A lone aromatic residue, a phenylalanine in a loop, stands out at this site on coenzyme PQQ synthesis protein D (PqqD) from Bacillota. Around it, strands and a short helix present aliphatic side chains and a few charges.

Target sequence: MKIKEGYLVREIADCYIVVPVGERVIEFKGIMTLNDTGNFIWRCLTEDISYNQLLTSILDEYEIDEVTAKADLDDFIQSARESGVLEE

The starting design is a 94-residue minibinder that meets the site with helices 1 and 3.

Starting sequence: NEFRKLKEQVKKVITRMLRIFIRILQKVLEKSKEGNEEIKDKLYKNKFVVKEMMDEALEEIKKEFPDITDEEEDYIDKVAEEVVEILKEIVSEQ

Modelled complex:
Amino acid sequence: MKIKEGYLVREIADCYIVVPVGERVIEFKGIMTLNDTGNFIWRCLTEDISYNQLLTSILDEYEIDEVTAKADLDDFIQSARESGVLEE
Amino acid sequence: NEFRKLKEQVKKVITRMLRIFIRILQKVLEKSKEGNEEIKDKLYKNKFVVKEMMDEALEEIKKEFPDITDEEEDYIDKVAEEVVEILKEIVSEQ
């Protein structure tokens, strides 16, 4: 899975906001905001990566338990699907 | 504390205005299949309208904080400038 091309992340007002560029505006289904973990996940998804590889990357980057990492990843994936930014 | 509350209100205004801008662009692009000139004029006009709405909402926030500091005003002004850059990126304008 990966993020579709044509989306940018911009930091504004102490949060990260996902914005569409050009033709992606048409399919974009809603503003997606990211926290620090979400921004990290987004950066990993600039290339095609499996769920388990991505989970491993989160666990290596943050000293958090697997249950928390899975919850954060699942929340991100749900938001990305709802906004239409995820290519699976 | 007060600065953090201000920042949260600014975030809400920015997010709402960006959502409105994107919805307007979606309608424009769905209806326009022709001439780049007409599309450019509609995108420019809508960007200006959304910026005006944003500036008004940000001024209303300043009124809610009568003891607003110079640092807080600078924050608001900086955010407004960054929103303009984001609007340009969304429409691929440079």
């Amino acid at each position: 899975m990966k993020i579709k091309e044509g989306y940018l992340v911009r930091e504004i007002a102490d949060c990260y906001i996902v914005v569409p560029v050009g033709e992606r505006v048409i399919e974009f289904k809603g503003i997606m905001t990211l926290n620090d973990t979400g921004n990290f996940i987004w950066r990993c998804l600039t290339e095609d990566i499996s769920y388990n590889q991505l989970l491993t990357s989160i666990l290596d980057e943050y000293e958090i338990d697997e249950v928390t990492a899975k919850a954060d990843l699942d929340d991100f994936i749900q938001s990305a699907r709802e906004s239409g930014v995820l290519e699976e | 504390n007060e600065f953090r509350k201000l920042k949260e209100q600014v975030k809400k205004v920015i997010t709402r205005m960006l959502r409105i801008f994107i919805r307007i662009l979606q309608k424009v692009l769905e209806k326009s299949k022709e001439g780049n000139e007409e599309i450019k004029d509609k995108l420019y006009k809508n960007k200006f309208v959304v910026k005006e709405m944003m500036d008004e909402a940000l001024e209303e926030i300043k009124k809610e904080f009568p003891d607003i500091t110079d640092e807080e005003e600078d924050y608001i002004d900086k955010v407004a400038e960054e929103v303009v850059e984001i609007l340009k990126e969304i429409v691929s304008e440079q």

All structures and binding effects here are computed, and none has been measured in an experiment. Each variant is built on the current lead, initially the starting design, and compared with it.

## Variant 1

Q: What does Glu82Gln do in binder helix 3?

A: Predicted affinity increases, and this variant becomes the current lead. Both side chains rest against target Ile12, but glutamine adds a hydrogen bond to the backbone of target Glu11. An amide can donate a hydrogen bond where a carboxylate cannot, which may explain the gain.

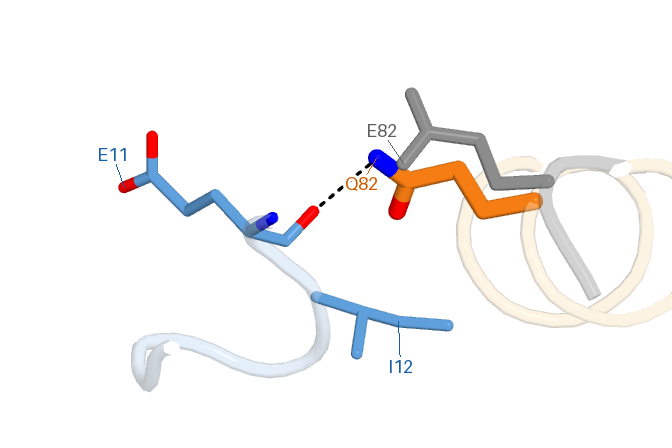
Glu82Gln beside target Glu11 and Ile12, with the old side chain gray, the new one orange and target residues blue. The close-ups each come from a single predicted structure, whose polar contacts are dashed; the text follows the consensus of the predictions, so the two can differ.

## Variant 2

Q: How does Lys7Gln fare in binder helix 1?

A: It scores below the current lead. Lysine forms a salt bridge with target Asp14, whereas neutral glutamine only grazes that residue. Giving up the charge pair with nothing in return is a possible cause.

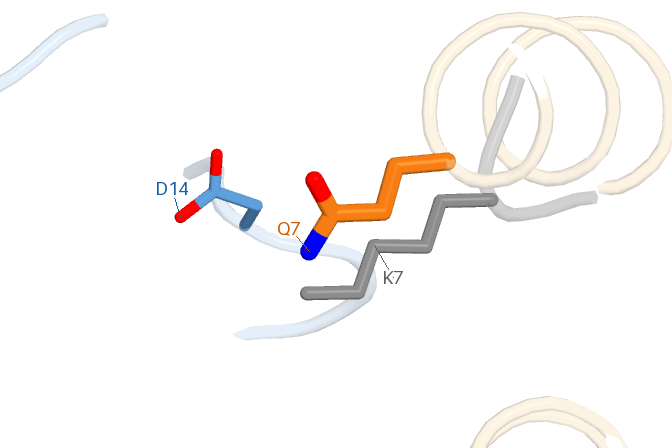
Lys7Gln near target Asp14.

## Variant 3

Q: What follows from Glu89Tyr in binder helix 3?

A: The edit is expected to reduce affinity and is dropped. Tyrosine lies against target Leu8, but the salt bridge to target Arg10 is gone. Binder Ile22 also loses target Phe28, and binder Gln82 loses its hydrogen bond. The ring's packing apparently cannot repay these losses.

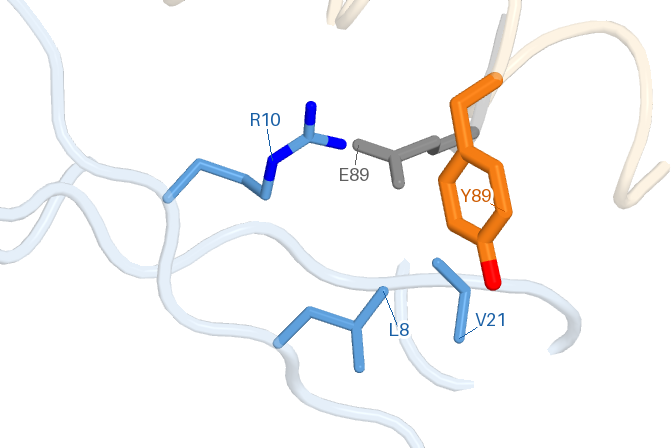
Glu89Tyr with target Leu8, Arg10 and Val21.

## Variant 4

Q: How does Arg19Asn/Ile22Leu/Glu93Arg, spanning both interface helices, compare?

A: It comes out ahead in the prediction, and all three edits join the current lead. In helix 1, Arg19 hardly reaches target Ile31, while Asn19 sits against it and hydrogen-bonds to its backbone. Leu22 keeps isoleucine's contacts with target Pro20, Phe28 and Ile31. In helix 3, Arg93 retains target Val21 and adds Leu8, although it approaches the like charge of target Arg10.

Nearby, binder Arg23 now meets target Phe28. Binder Gln26 shifts its packing from target Val25 to Ile26 and bonds to the latter's backbone, while binder Leu29 loses that isoleucine. The added backbone bonds plausibly help, but no single edit can be credited.

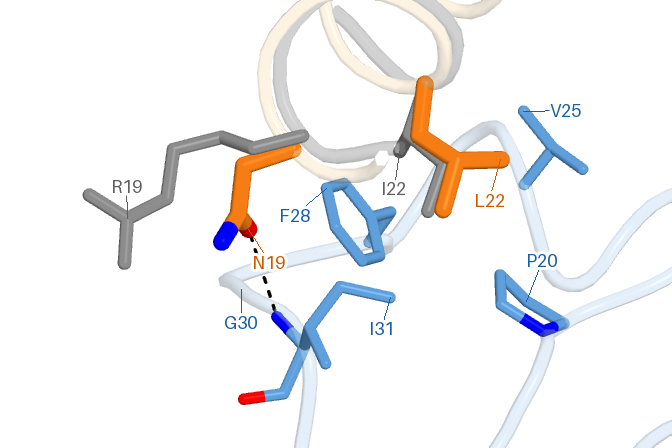
Ile22Leu and Arg19Asn among target Pro20, Val25, Phe28, Gly30 and Ile31.

## Variant 5

Q: What happens when the binder takes Leu25Trp/Val79Thr/Gln94Glu?

A: Predicted affinity decreases, so the current lead stands. In helix 1, tryptophan touches target Val25 just as leucine does. In helix 3, Thr79 keeps target Ile12 but loses Ala13. The terminal Gln94 brushes target Val21, Gly22 and Val25, and glutamate brushes only Gly22.

Binder Gln26 regains its packing with target Val25, and the backbones of binder Arg93 and target Gly22 form a hydrogen bond. A polar threonine on a nonpolar patch may outweigh these gains, though the edits cannot be separated.

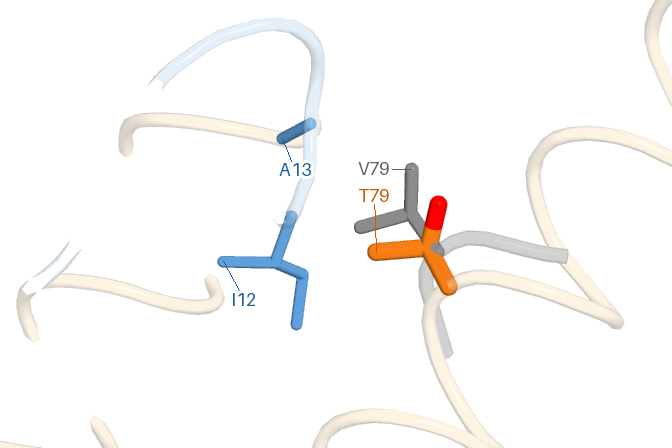
Val79Thr next to target Ile12 and Ala13.

## Variant 6

Q: What is the effect of Arg93Asn, late in binder helix 3?

A: Predicted affinity is about unchanged, and Arg93 stays. Asparagine keeps target Val21, gives up Leu8 and removes the positive charge near target Arg10. Lost packing and relieved repulsion may cancel, or both may matter little.

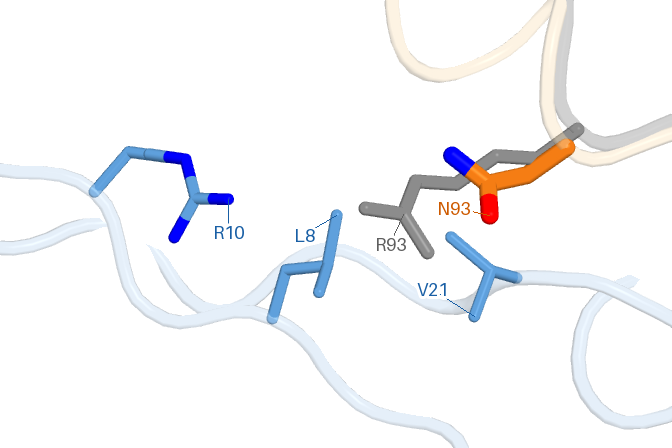
Arg93Asn with target Leu8, Arg10 and Val21.

## Variant 7

Q: Where does Leu25Met, in binder helix 1, place the design?

A: It scores about level with the current lead, which keeps leucine. Either side chain contacts target Val25, suggesting that nonpolar residues of similar size serve equally here.

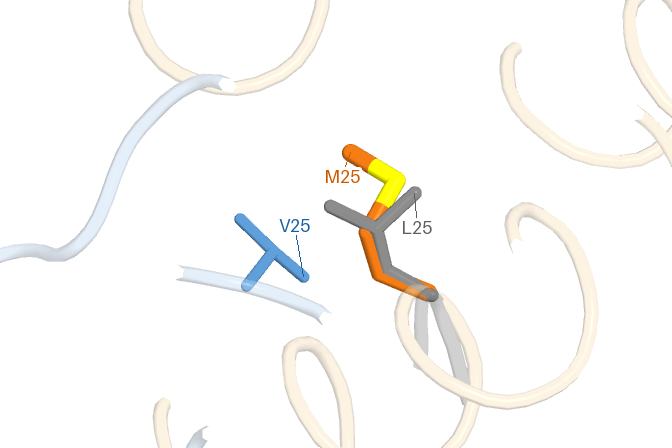
Leu25Met against target Val25.

## Variant 8

Q: What does Ile86Leu change in binder helix 3?

A: It is expected to enhance affinity and is carried forward. Isoleucine leans on target Arg10, whereas leucine reaches target Ile12 and Val19 on the strands. Binder Leu22 also gains target Val19, while binder Val79 loses target Ile12. Moving the side chain's branch outward probably gives a better fit to this hydrophobic surface.

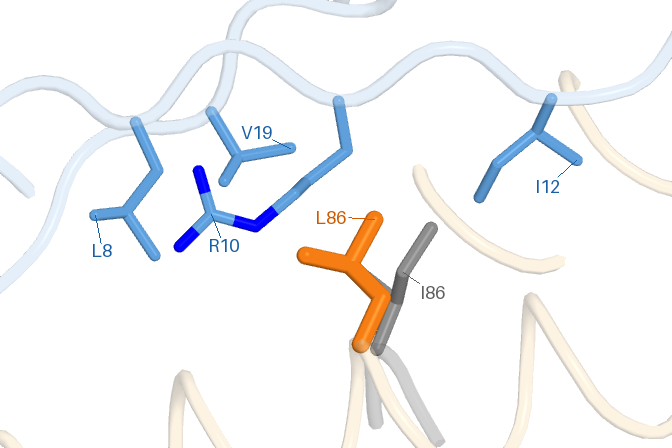
Ile86Leu among target Leu8, Arg10, Ile12 and Val19.

## Variant 9

Q: How does the interface respond to Leu18Arg in binder helix 1?

A: The variant scores far below the current lead. Leucine contacts target Ile31, but arginine lies against target Ile12 and Cys15, and the binder shifts position. Binder Lys7, Lys11 and Ile14 lose target Asp14, Cys15 and Ile12, respectively. New contacts from binder Phe3, Leu22 and Leu25 to target Asp14, Ile17 and Ile31 do not compensate. A long, charged side chain seems to fit poorly in this nonpolar region.

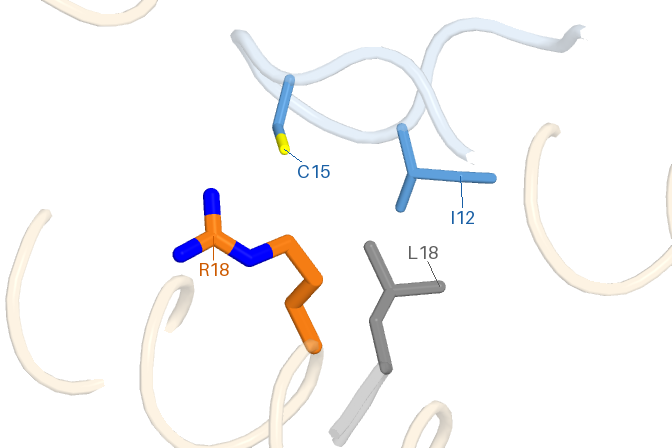
Leu18Arg near target Ile12 and Cys15, with the old binder laid onto the new pose.

## Variant 10

Q: What comes of Gln26Arg in binder helix 1?

A: It comes out behind in the prediction. Glutamine hydrogen-bonds to the backbone of target Val25, Ile26 and Phe28. Arginine still touches the first two but bonds only to Phe28, and binder Arg23 loses its contact with that residue. The shorter amide appears better matched to this stretch of backbone.

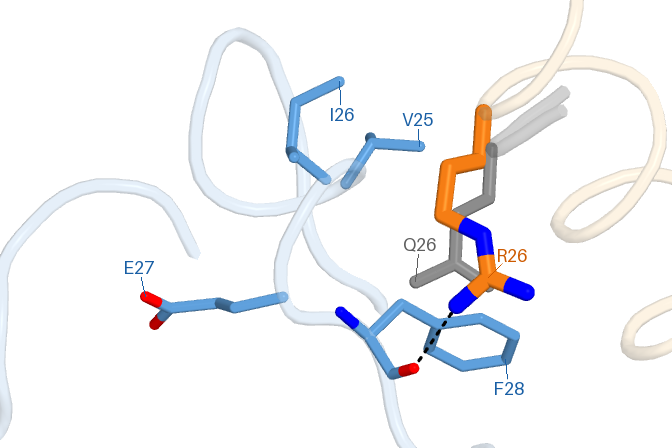
Gln26Arg beside target Val25, Ile26, Glu27 and Phe28.

## Variant 11

Q: How does Lys7Gln/Leu18Gln/Leu29Gln, all in binder helix 1, perform?

A: Predicted affinity decreases sharply. The original residues supply the salt bridge to target Asp14 and packing with target Ile31 and Val25. The variant cannot be placed reliably on the target, so its contacts are unknown. Making two hydrophobic positions polar probably adds to the cost seen for Lys7Gln, but each edit's share is unresolved.

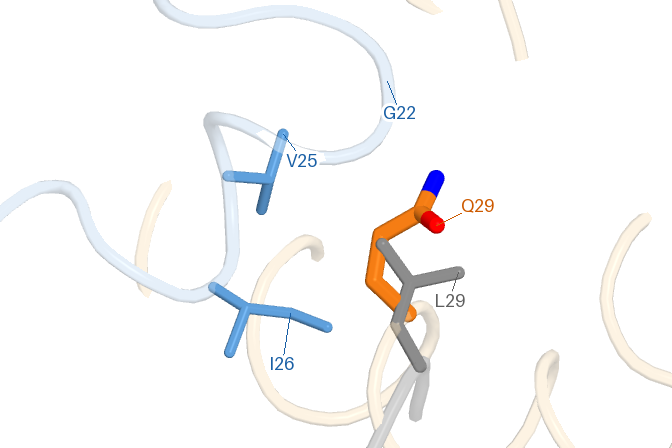
Leu29Gln with target Gly22, Val25 and Ile26.

## Variant 12

Q: What does Lys7Ile do in binder helix 1?

A: Predicted affinity holds roughly steady, and lysine is retained. Isoleucine gives up the salt bridge and only skims target Ala13 and Asp14. The bridge therefore looks dispensable, and its loss cannot fully explain Lys7Gln. That edit is made on an earlier lead, and the contacts do not account for the difference.

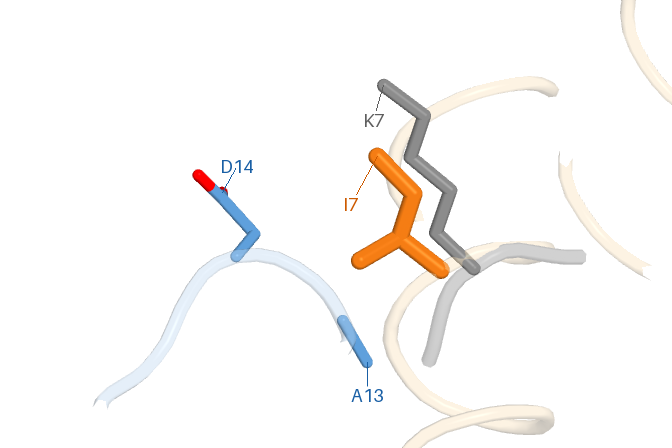
Lys7Ile near target Ala13 and Asp14.

## Variant 13

Q: What results from Leu22Asp in binder helix 1?

A: The variant falls far behind in the prediction. Leucine nestles among target Val19, Pro20, Phe28 and Ile31, while aspartate keeps only Pro20 and Phe28. Binder Thr15 also loses target Ile31, although binder Gln94 gains a hydrogen bond to the backbone of target Gly22. Stripping water from a carboxylate in this hydrophobic patch is the likely penalty.

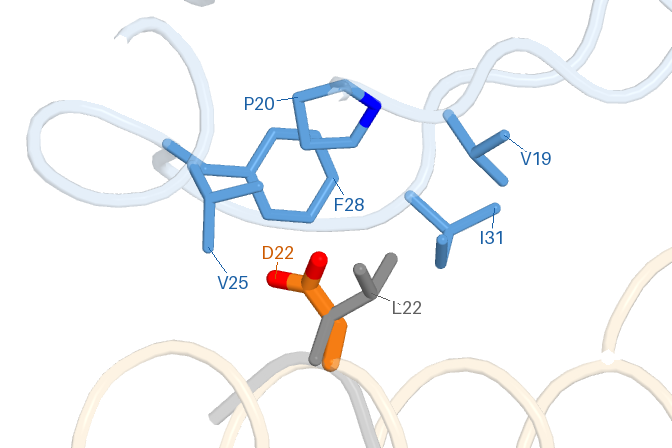
Leu22Asp among target Val19, Pro20, Val25, Phe28 and Ile31.

## Variant 14

Q: How does Glu89Asn fare in binder helix 3?

A: It is expected to reduce affinity. Glutamate touches target Leu8 and pairs with target Arg10, while asparagine makes little contact with either. It is probably too short to replace the salt bridge with a hydrogen bond.

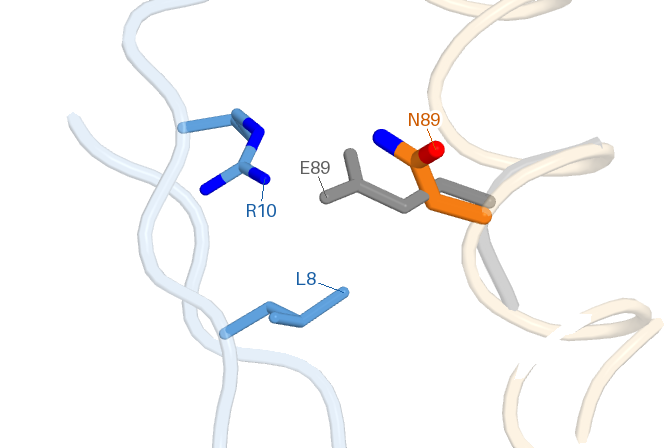
Glu89Asn with target Leu8 and Arg10.

## Variant 15

Q: And Glu89Gln, at the same binder position?

A: It scores about even with the current lead, which keeps glutamate. A hydrogen bond to target Arg10 replaces the salt bridge, and the packing with target Leu8 is lost. Since glutamine matches glutamate in length, reaching the arginine with a suitable polar group seems to matter more than carrying a negative charge.

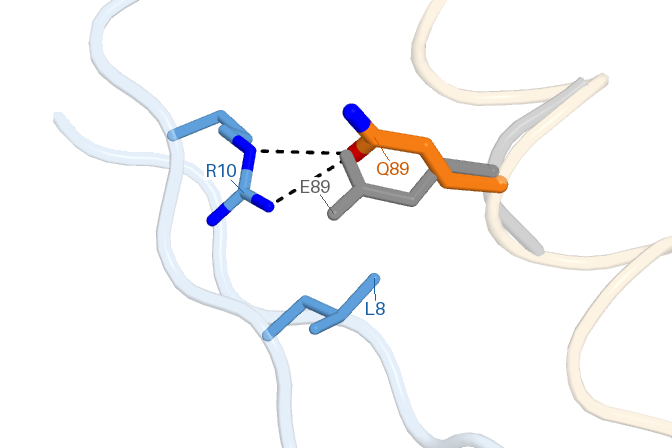
Glu89Gln beside target Leu8 and Arg10.

## Variant 16

Q: What does Glu89Lys do there?

A: A large decrease in affinity is predicted. No reliable bound arrangement emerges to compare with glutamate's contacts at target Leu8 and Arg10. Repulsion between lysine and the arginine is a reasonable inference, consistent with the milder outcomes of the neutral replacements.

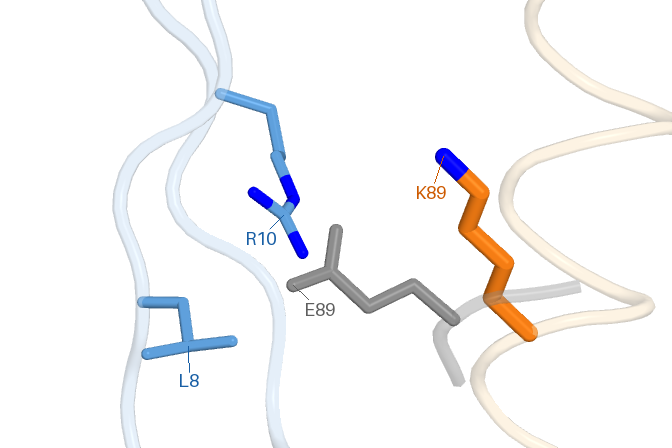
Glu89Lys near target Leu8 and Arg10.

## What the target wants

The best design is variant 8, which carries Arg19Asn/Ile22Leu/Glu82Gln/Ile86Leu/Glu93Arg. It scores far above the starting design, and its interface is predicted with confidence.

Final sequence: NEFRKLKEQVKKVITRMLNIFLRILQKVLEKSKEGNEEIKDKLYKNKFVVKEMMDEALEEIKKEFPDITDEEEDYIDKVAEQVVELLKEIVSRQ

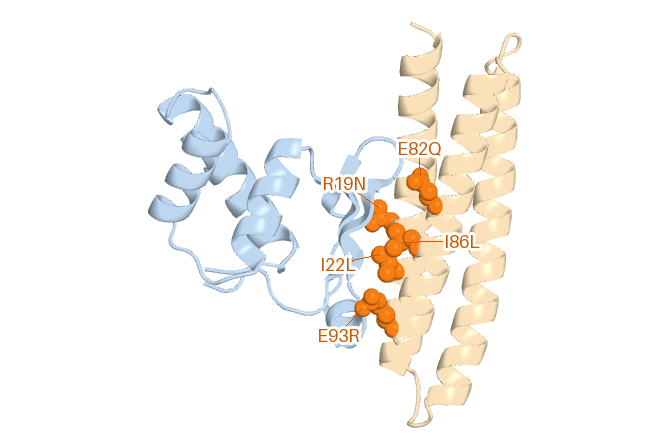
The whole final complex, with the target pale blue, the binder pale orange and side chains that differ from the start as orange spheres.

The predictions favor a hydrophobic center: binder Leu18 against target Ile31, binder Leu22 among target Val19, Pro20, Phe28 and Ile31, and binder Leu86 on target Ile12 and Val19. Around it they favor amides near the target's backbone. These include binder Gln26 and Gln82, although the latter's hydrogen bond is absent from the final model, and possibly Asn19, which is never tested alone. Binder position 89 does best with glutamate or glutamine, both able to engage target Arg10.

There is some freedom at binder position 25 (leucine or methionine), 93 (arginine or asparagine) and 7 (lysine or isoleucine, though glutamine falls behind). The predictions disfavor arginine at 26 and asparagine or tyrosine at 89. Among single edits, they weigh most heavily against a charged side chain at 18 or 22 and a lysine at 89, opposite target Arg10.